A binder for this site on a DUF4258 domain-containing protein, from an unclassified Caudoviricetes virus, had to cover a broad, greasy surface while accommodating the charges scattered around it. Leucines, isoleucines and phenylalanines from the target's helices and strands lay close to aspartate, glutamate and arginine, so side chains had to suit their neighbors in both shape and polarity.

Target sequence: MAFEGPSKGSENRSRIRVSDHAVLRYLERIGGFDIERLRGEISRRVTADWNGSGLYVPFSGHSFVVRQDADGPIVTTILEQPRKLRPFREFESND

The starting point was a 74-residue, three-helix minibinder: SSLDFFSEEKREEIKRNIRKIAEIELGRKLSDEGAEKGAEEFAKLLILFLLGGISAEEFIEIVRRILERILEEQ

This is the structural model for those sequences.
């Protein structure tokens, strides 16, 4: 009698989720943030701190990741710094 | 600090906007000190969220916790 598994449709409607895009729209439209200018501020500051070749630019316990694409260097993500980071340049110090 | 990352004009904009968010979402007003403290923490979260360092759900949860804590301290 109680052998029925959960009904697919009813269980999946218990909570409405919020996408990244919806949060961005909230910040722009309700919060009043200019997201494009914010991206510009990030770009300018990372460019100023970037040494021209490194993969990482430090920021408050995190690091911006700078990679190369067809149009030049781009910040692709931000990562939490590990407790001890082993830099690429460790190999070059043996030169 | 995270706010030093931004121009003075952007810092004031962030403070203004978190006051607006606190009034809309929590029905409460931030003090000047609360807005300054909130803007400092909010600026870092905004950068992390924009660059994928935290999810939308994490962002919402952490922002709520920050604002509630600041209001409780007022």
């Amino acid at each position: 009698m109680a052998f029925e598994g959960p009904s697919k449709g009813s269980e999946n409607r218990s909570r409405i989720r919020v996408s990244d895009h919806a949060v961005l729209r909230y910040l722009e439209r309700i919060g009043g943030f200019d997201i494009e200018r914010l991206r510009g501020e990030i770009s300018r500051r990372v460019t100023a701190d970037w040494n021209g070749s490194g993969l990482y630019v430090p920021f408050s316990g995190h690091s911006f990741v700078v990679r190369q694409d067809a149009d030049g260097p781009i910040v692709t993500t931000i990562l939490e710094q590990p407790r001890k980071l082993r830099p690429f340049r460790e190999f070059e110090s043996n030169d | 600090s995270s706010l030093d990352f931004f121009s003075e004009e952007k810092r004031e904009e962030i403070k203004r906007n978190i006051r607006k968010i606190a009034e809309i979402e929590l029905g409460r007003k931030l003090s000047d000190e609360g807005a300054e403290k909130g803007a400092e923490e909010f600026a870092k979260l905004l950068i992390l969220f924009l660059l994928g360092g935290i999810s939308a759900e994490e962002f919402i949860e952490i922002v709520r916790r920050i604002l509630e804590r600041i209001l409780e301290e007022q």

All structures and binding effects described here came from a model, and none should be taken as an experimental finding. Each design was built from, and compared with, the best one so far, called the working design.

## Design 1: L46F

L46, in the binder's second helix, rested against the target's F33 and L38. Binding after L46F was predicted to be weaker, so the leucine stayed. The model could not place the variant reliably, but a rigid ring may have been too bulky for the space.

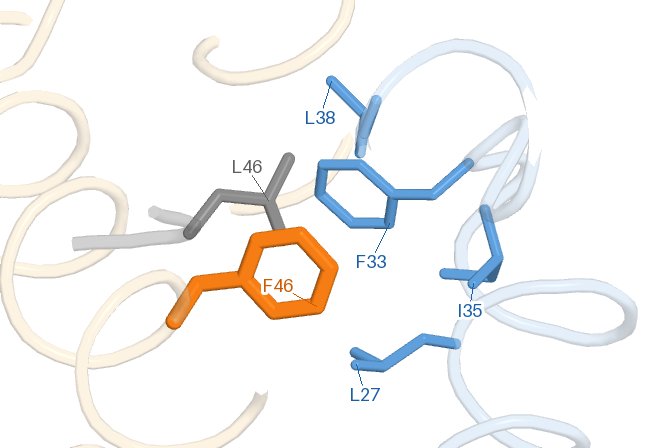
The L46F change beside target L27, F33, I35 and L38, with the old side chain in gray, the new one in orange and the target's residues in blue. Dashes in these pictures mark polar contacts in a single prediction; a bond that most other predictions lack is treated as absent in the text.

## Design 2: F49Y

Further along that helix, binder F49 lay across target D20, V23, L24 and L27. The short version for F49Y: much worse predicted binding. No dependable pose emerged. Tyrosine adds only a hydroxyl, which may have been costly to fit against a mostly nonpolar patch.

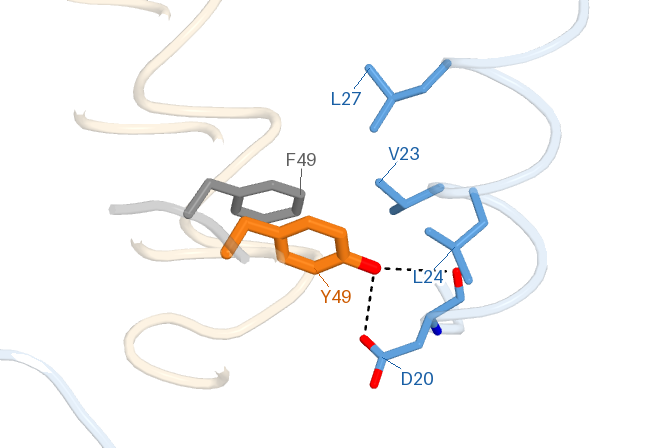
F49Y with target D20, V23, L24 and L27.

## Design 3: N17L and L51A

N17, in the binder's first helix, lay along the target's G31–F33 loop and hydrogen-bonded to the backbones of G31 and G32. Binder L51, in the second helix, touched target F64, V75, T77 and I78, with a backbone hydrogen bond to T77. In this model, N17L and L51A together appeared to leave the binder worse at binding the target. The pose was uncertain, and this design could not separate the two effects.

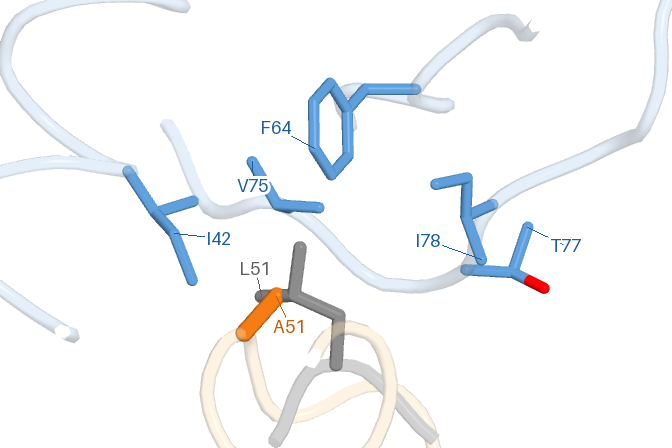
L51A with target I42, F64, V75, T77 and I78.

## Design 4: F59I

The binder's F59, in its third helix, sat against target V23 and L27. Binding after F59I was computed to be far weaker. There was no trustworthy pose to inspect, though isoleucine branches close to the backbone and may have fitted this helical position awkwardly.

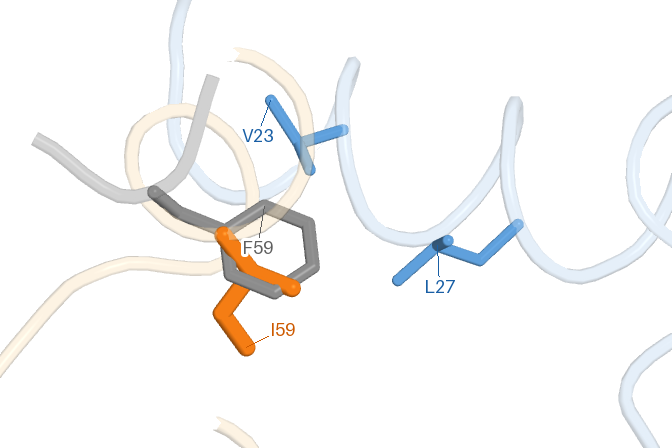
F59I near target V23 and L27, with the variant laid onto the earlier design's pose.

## Design 5: N17Y and K44V

This design paired N17Y, at the binder's contact with the G31–F33 loop, with K44V in its second helix. K44 had touched target S60 and hydrogen-bonded to both its side chain and its backbone. The short version for the pair: a large predicted loss of binding. The model settled on no convincing arrangement. Both changes replaced hydrogen-bonding side chains, and either could have been responsible.

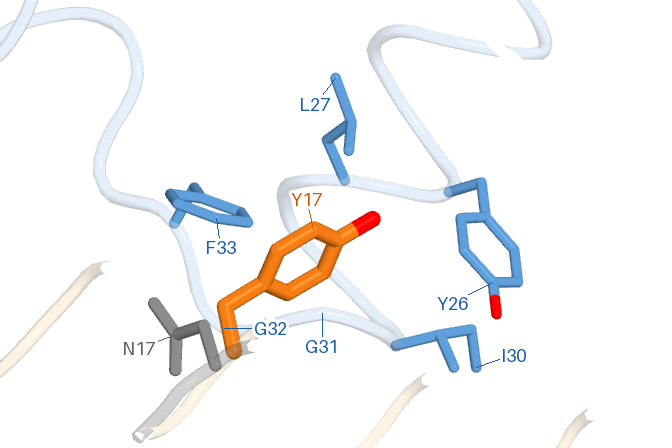
N17Y by target Y26, L27, I30, G31, G32 and F33, with the variant superimposed on the earlier design's pose.

## Design 6: F6Q and L50A

F6, in the binder's opening loop, touched target L38 and E41, while L50 reached the same L38 from the second helix. In this model, F6Q with L50A appeared to leave the binder much worse at binding. Its placement was unreliable. Stripping nonpolar cover from L38 was a plausible cause, although neither change was tested alone.

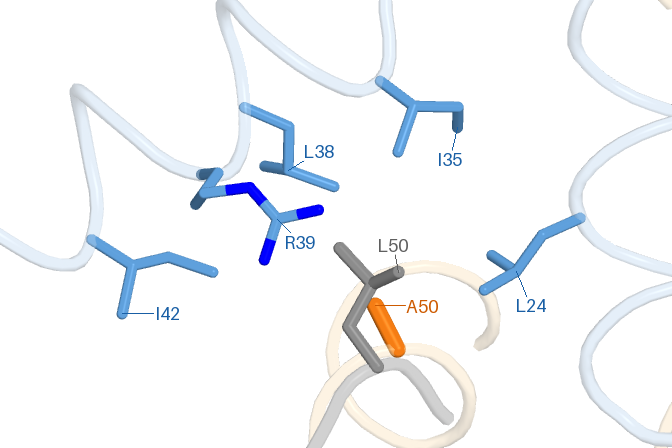
L50A with target L24, I35, L38, R39 and I42.

## Design 7: F59W

Here the binder phenylalanine facing target V23 and L27 became tryptophan. Binding after F59W was expected to be far weaker, and the starting sequence remained the working design. The pose could not be trusted, but the larger ring system may have crowded the position.

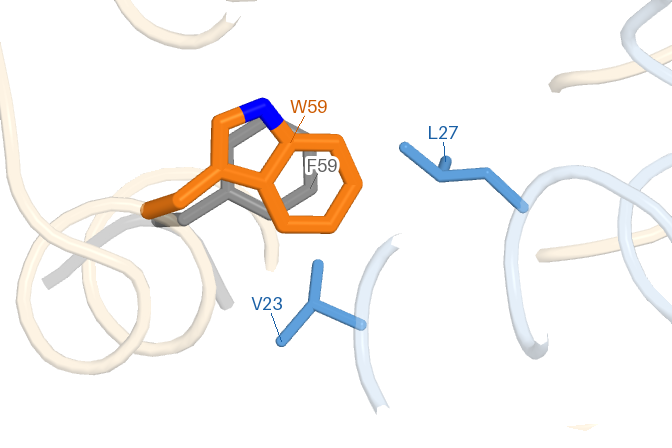
F59W with target V23 and L27.

## Design 8: A56G

A56, early in the binder's third helix, touched target D20 and V23 and hydrogen-bonded to D20 through its backbone. The short version for A56G: better predicted binding, making this the new working design.

Glycine gave up the side-chain contacts but kept the backbone bond, and neighboring binder E57 gained a hydrogen bond to the backbone of target V18. Removing the methyl group may have let this end of the helix settle more favorably.

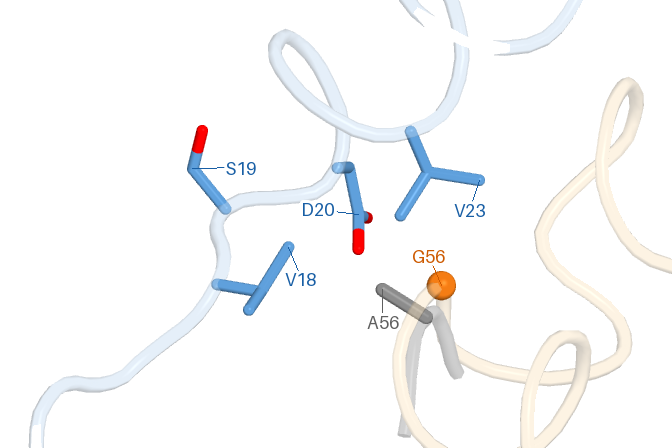
A56G with target V18, S19, D20 and V23.

## Design 9: N17L and E57D

In the working design, binder N17 lay along the G31–F33 loop and hydrogen-bonded to G32's backbone, while E57 touched target V18 and bonded to its backbone. In this model, N17L plus E57D appeared to leave the binder far worse at binding, and both were dropped.

L17 still touched G31 and F33 but lost the hydrogen bond, and binder L46 slipped off F33. D57 still bonded to V18 and added a salt bridge to the target's R17. That gain may have been outweighed by leaving the loop's backbone without its polar partner.

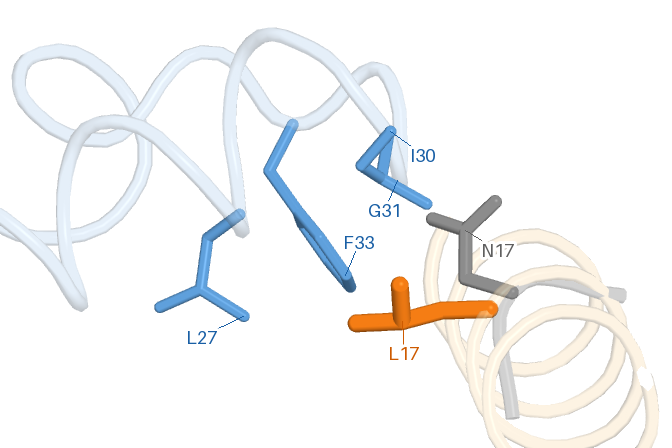
N17L near target L27, I30, G31 and F33, with the old binder laid onto the new pose.

## Design 10: F5W and R64F

F5, in the binder's opening loop, nestled among the target's I42, R45, F59 and F64, with a backbone hydrogen bond to R45. Binder R64, in the third helix, had no lasting target contact. Binding after F5W and R64F was predicted to be weaker.

W5 reached target V46 but lost target F64 and the bond to R45, while the binder's new F64 only grazed Y26. Other contacts shifted too: binder K20 gained a hydrogen bond to I30's backbone, but L46, L48 and F49 lost F33, I78 and L27, respectively. The tryptophan may have nudged the binder out of position, though its effect was not isolated.

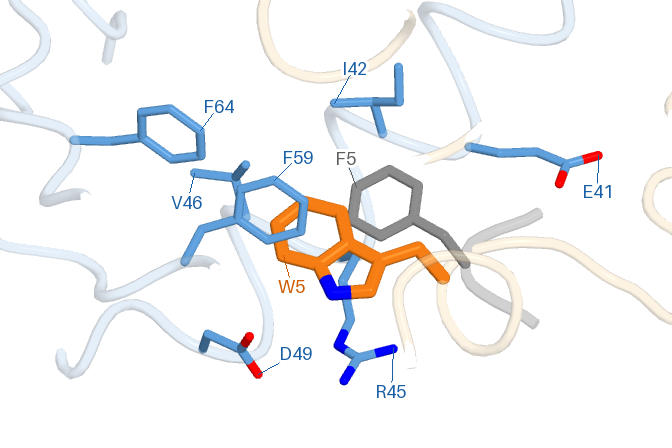
F5W with target E41, I42, R45, V46, D49, F59 and F64.

## Design 11: L51A

This design changed only binder L51, which lay on the target's strands at F64, V75, T77 and I78. The short version for L51A: improved binding in the model. It joined A56G in the working design.

Alanine kept contact with F64 and I78, and binder L50 now reached target I42. A smaller side chain may have let the helix sit closer. This also cast suspicion on N17L in design 3, although that design lacked A56G.

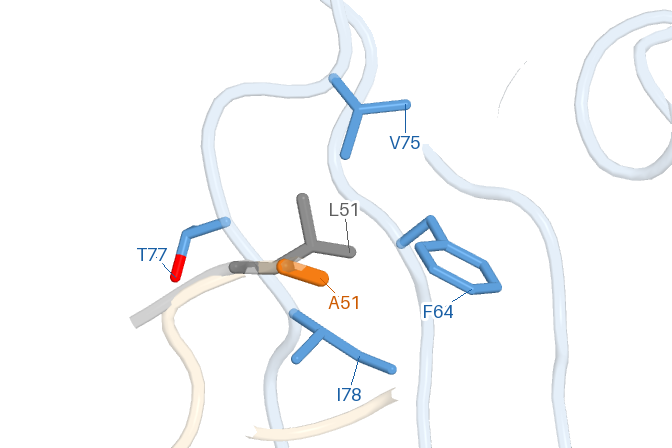
L51A with target F64, V75, T77 and I78.

## Design 12: K10L and I62R

K10, in the binder's first helix, touched target L38 and E41, with its positive charge close to that of R37. Binder I62, in the third helix, made no steady contact. In this model, K10L and I62R appeared to leave the binder better at binding, and both were carried forward.

L10 lay against R37, L38 and E41, R62 made no steady contact either, and binder L46 lost touch with F33. Replacing charge repulsion with nonpolar contact was a plausible explanation, but a contribution from R62 could not be excluded.

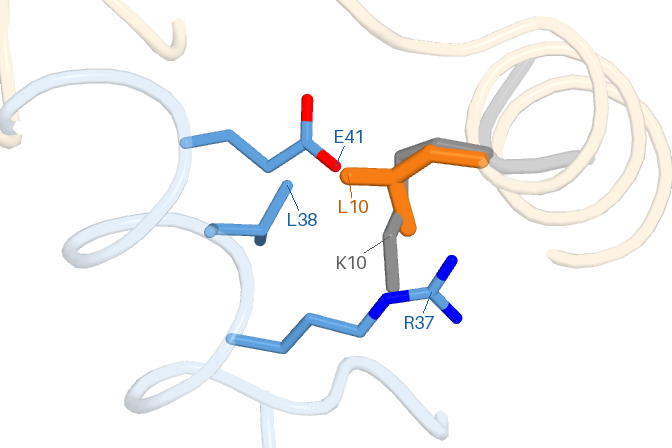
K10L with target R37, L38 and E41.

## Design 13: E57D

Binder E57, which touched target V18 and hydrogen-bonded to its backbone, was now shortened by one carbon on its own. Binding after E57D was computed to be weaker.

Aspartate kept the hydrogen bond but no longer rested on V18, which binder I60 now touched. Glutamate's extra length probably suited this spot better, so E57D may also have contributed to the loss in design 9.

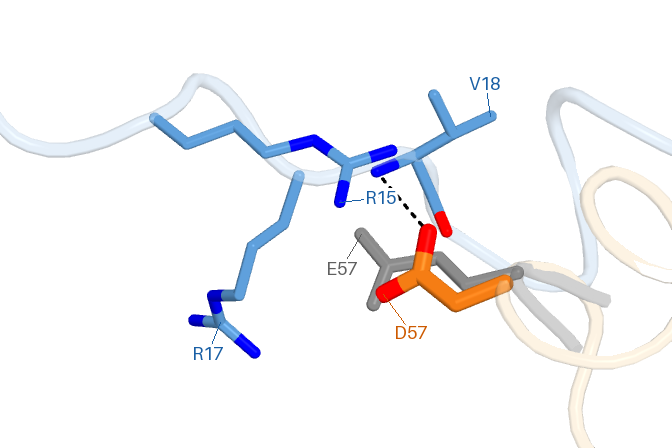
E57D with target R15, R17 and V18.

## Design 14: F49L

The binder's F49 still spanned target D20, V23, L24 and L27. The short version for F49L: worse predicted binding.

Leucine reached only L24, and new contacts elsewhere, from binder I21 and E25 to target F3 and from L46 to F33, did not compensate. Taken with F49Y, this suggested that the patch preferred a broad ring without a polar tip.

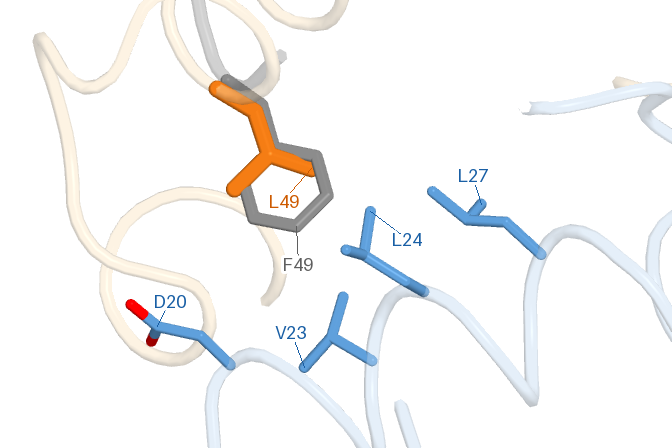
F49L with target D20, V23, L24 and L27.

## Design 15: L46R

By this point binder L46 touched only target L38. In this model, L46R appeared to leave the binder much worse at binding. No credible pose resulted. Arginine probably brought both excess length and a charge into a greasy space that had not welcomed phenylalanine either.

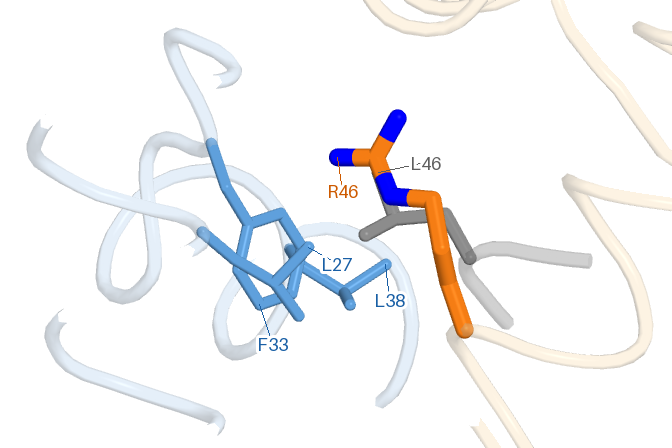
L46R with target L27, F33 and L38.

## Design 16: F59Q

Binder F59, still against target V23 and L27, became glutamine. Binding after F59Q was predicted to be about the same, and the working design was kept.

Q59 made no persistent contact, while binder L46 regained F33. The ring thus seemed dispensable, at least in this later background. Isoleucine and tryptophan may have failed through poor fit, which a flexible glutamine could avoid.

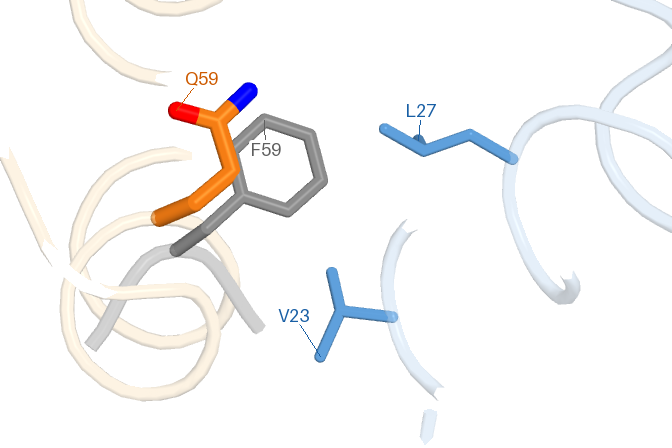
F59Q with target V23 and L27.

## Design 17: F5G

This change removed the side chain of binder F5 from among the target's I42, R45, F59 and F64. The short version for F5G: far worse predicted binding.

Glycine merely brushed E41, and the backbone bond to R45 vanished. Although binder L46 regained F33, F6 lost L38, L10 lost R37, and G52 lost its backbone hydrogen bond to T77. Such scattered losses suggested that the ring had helped anchor the whole binder.

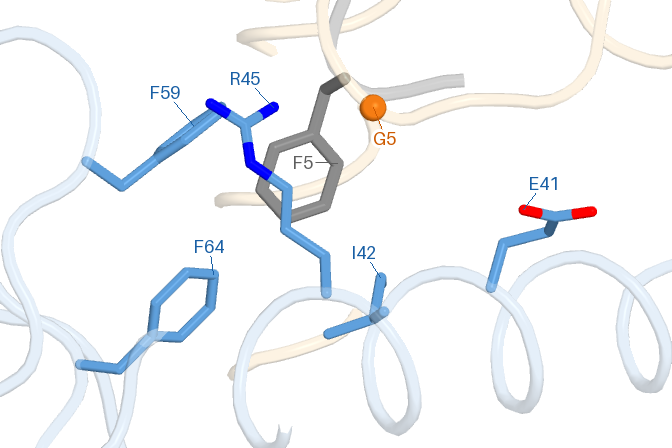
F5G with target E41, I42, R45, F59 and F64.

## Design 18: E13S and I47T

E13, in the binder's first helix, formed a salt bridge with target R37, and I47, in the second, touched the target's F59 and F64. In this model, E13S with I47T appeared to leave the binder no better or worse at binding, so neither was adopted.

S13 lost the salt bridge, while T47 kept both aromatic neighbors and added I42. Binder S2 and K44 also picked up target S60, and I21 reached F33. Gains and losses may have cancelled, or both changes may have mattered little.

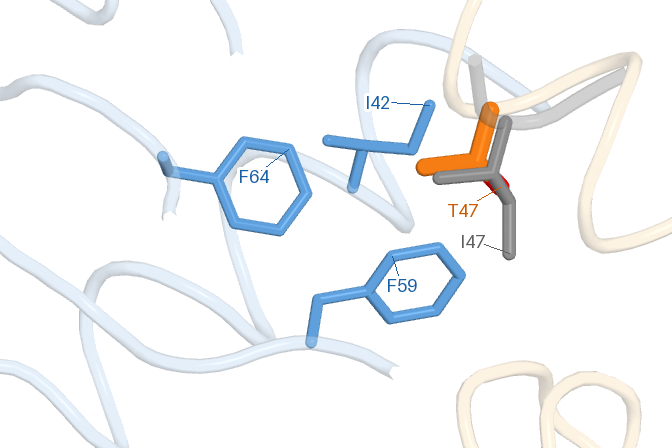
I47T with target I42, F59 and F64.

## What the predictions favored

The best design overall was design 12, carrying K10L, L51A, A56G and I62R. It had a confidently modelled interface and far better predicted binding than the start.

Final sequence: SSLDFFSEELREEIKRNIRKIAEIELGRKLSDEGAEKGAEEFAKLLILFLAGGISGEEFIERVRRILERILEEQ

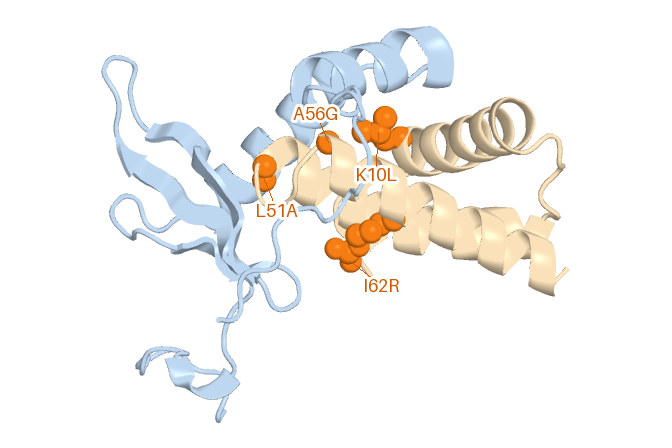
The whole final complex, with the target in pale blue, the binder in pale orange and the side chains that differ from the start as orange spheres.

The predictions favored a nonpolar interface with closely matched shapes. It was carried by phenylalanine at binder position 5, among the target's I42, R45, F59 and F64, by phenylalanine at 49 across V23, L24 and L27, and by leucine at 46 against L38. Paired changes hinted that binder F6 and L50 should also stay nonpolar. Smaller residues did better at two positions: alanine at 51 against the target's strands, and glycine at 56 beside D20.

Among the polar contacts, the model preferred glutamate at binder position 57 for target V18 and, less certainly, asparagine at 17 for the backbone of the G31–F33 loop. Leucine at 10, tested only alongside I62R, looked a better neighbor for target R37 than lysine. The binder changes to avoid were added bulk or charge at 46, a hydroxyl or a smaller side chain at 49, loss of the ring at 5, and isoleucine or tryptophan at 59, even though glutamine was tolerated there.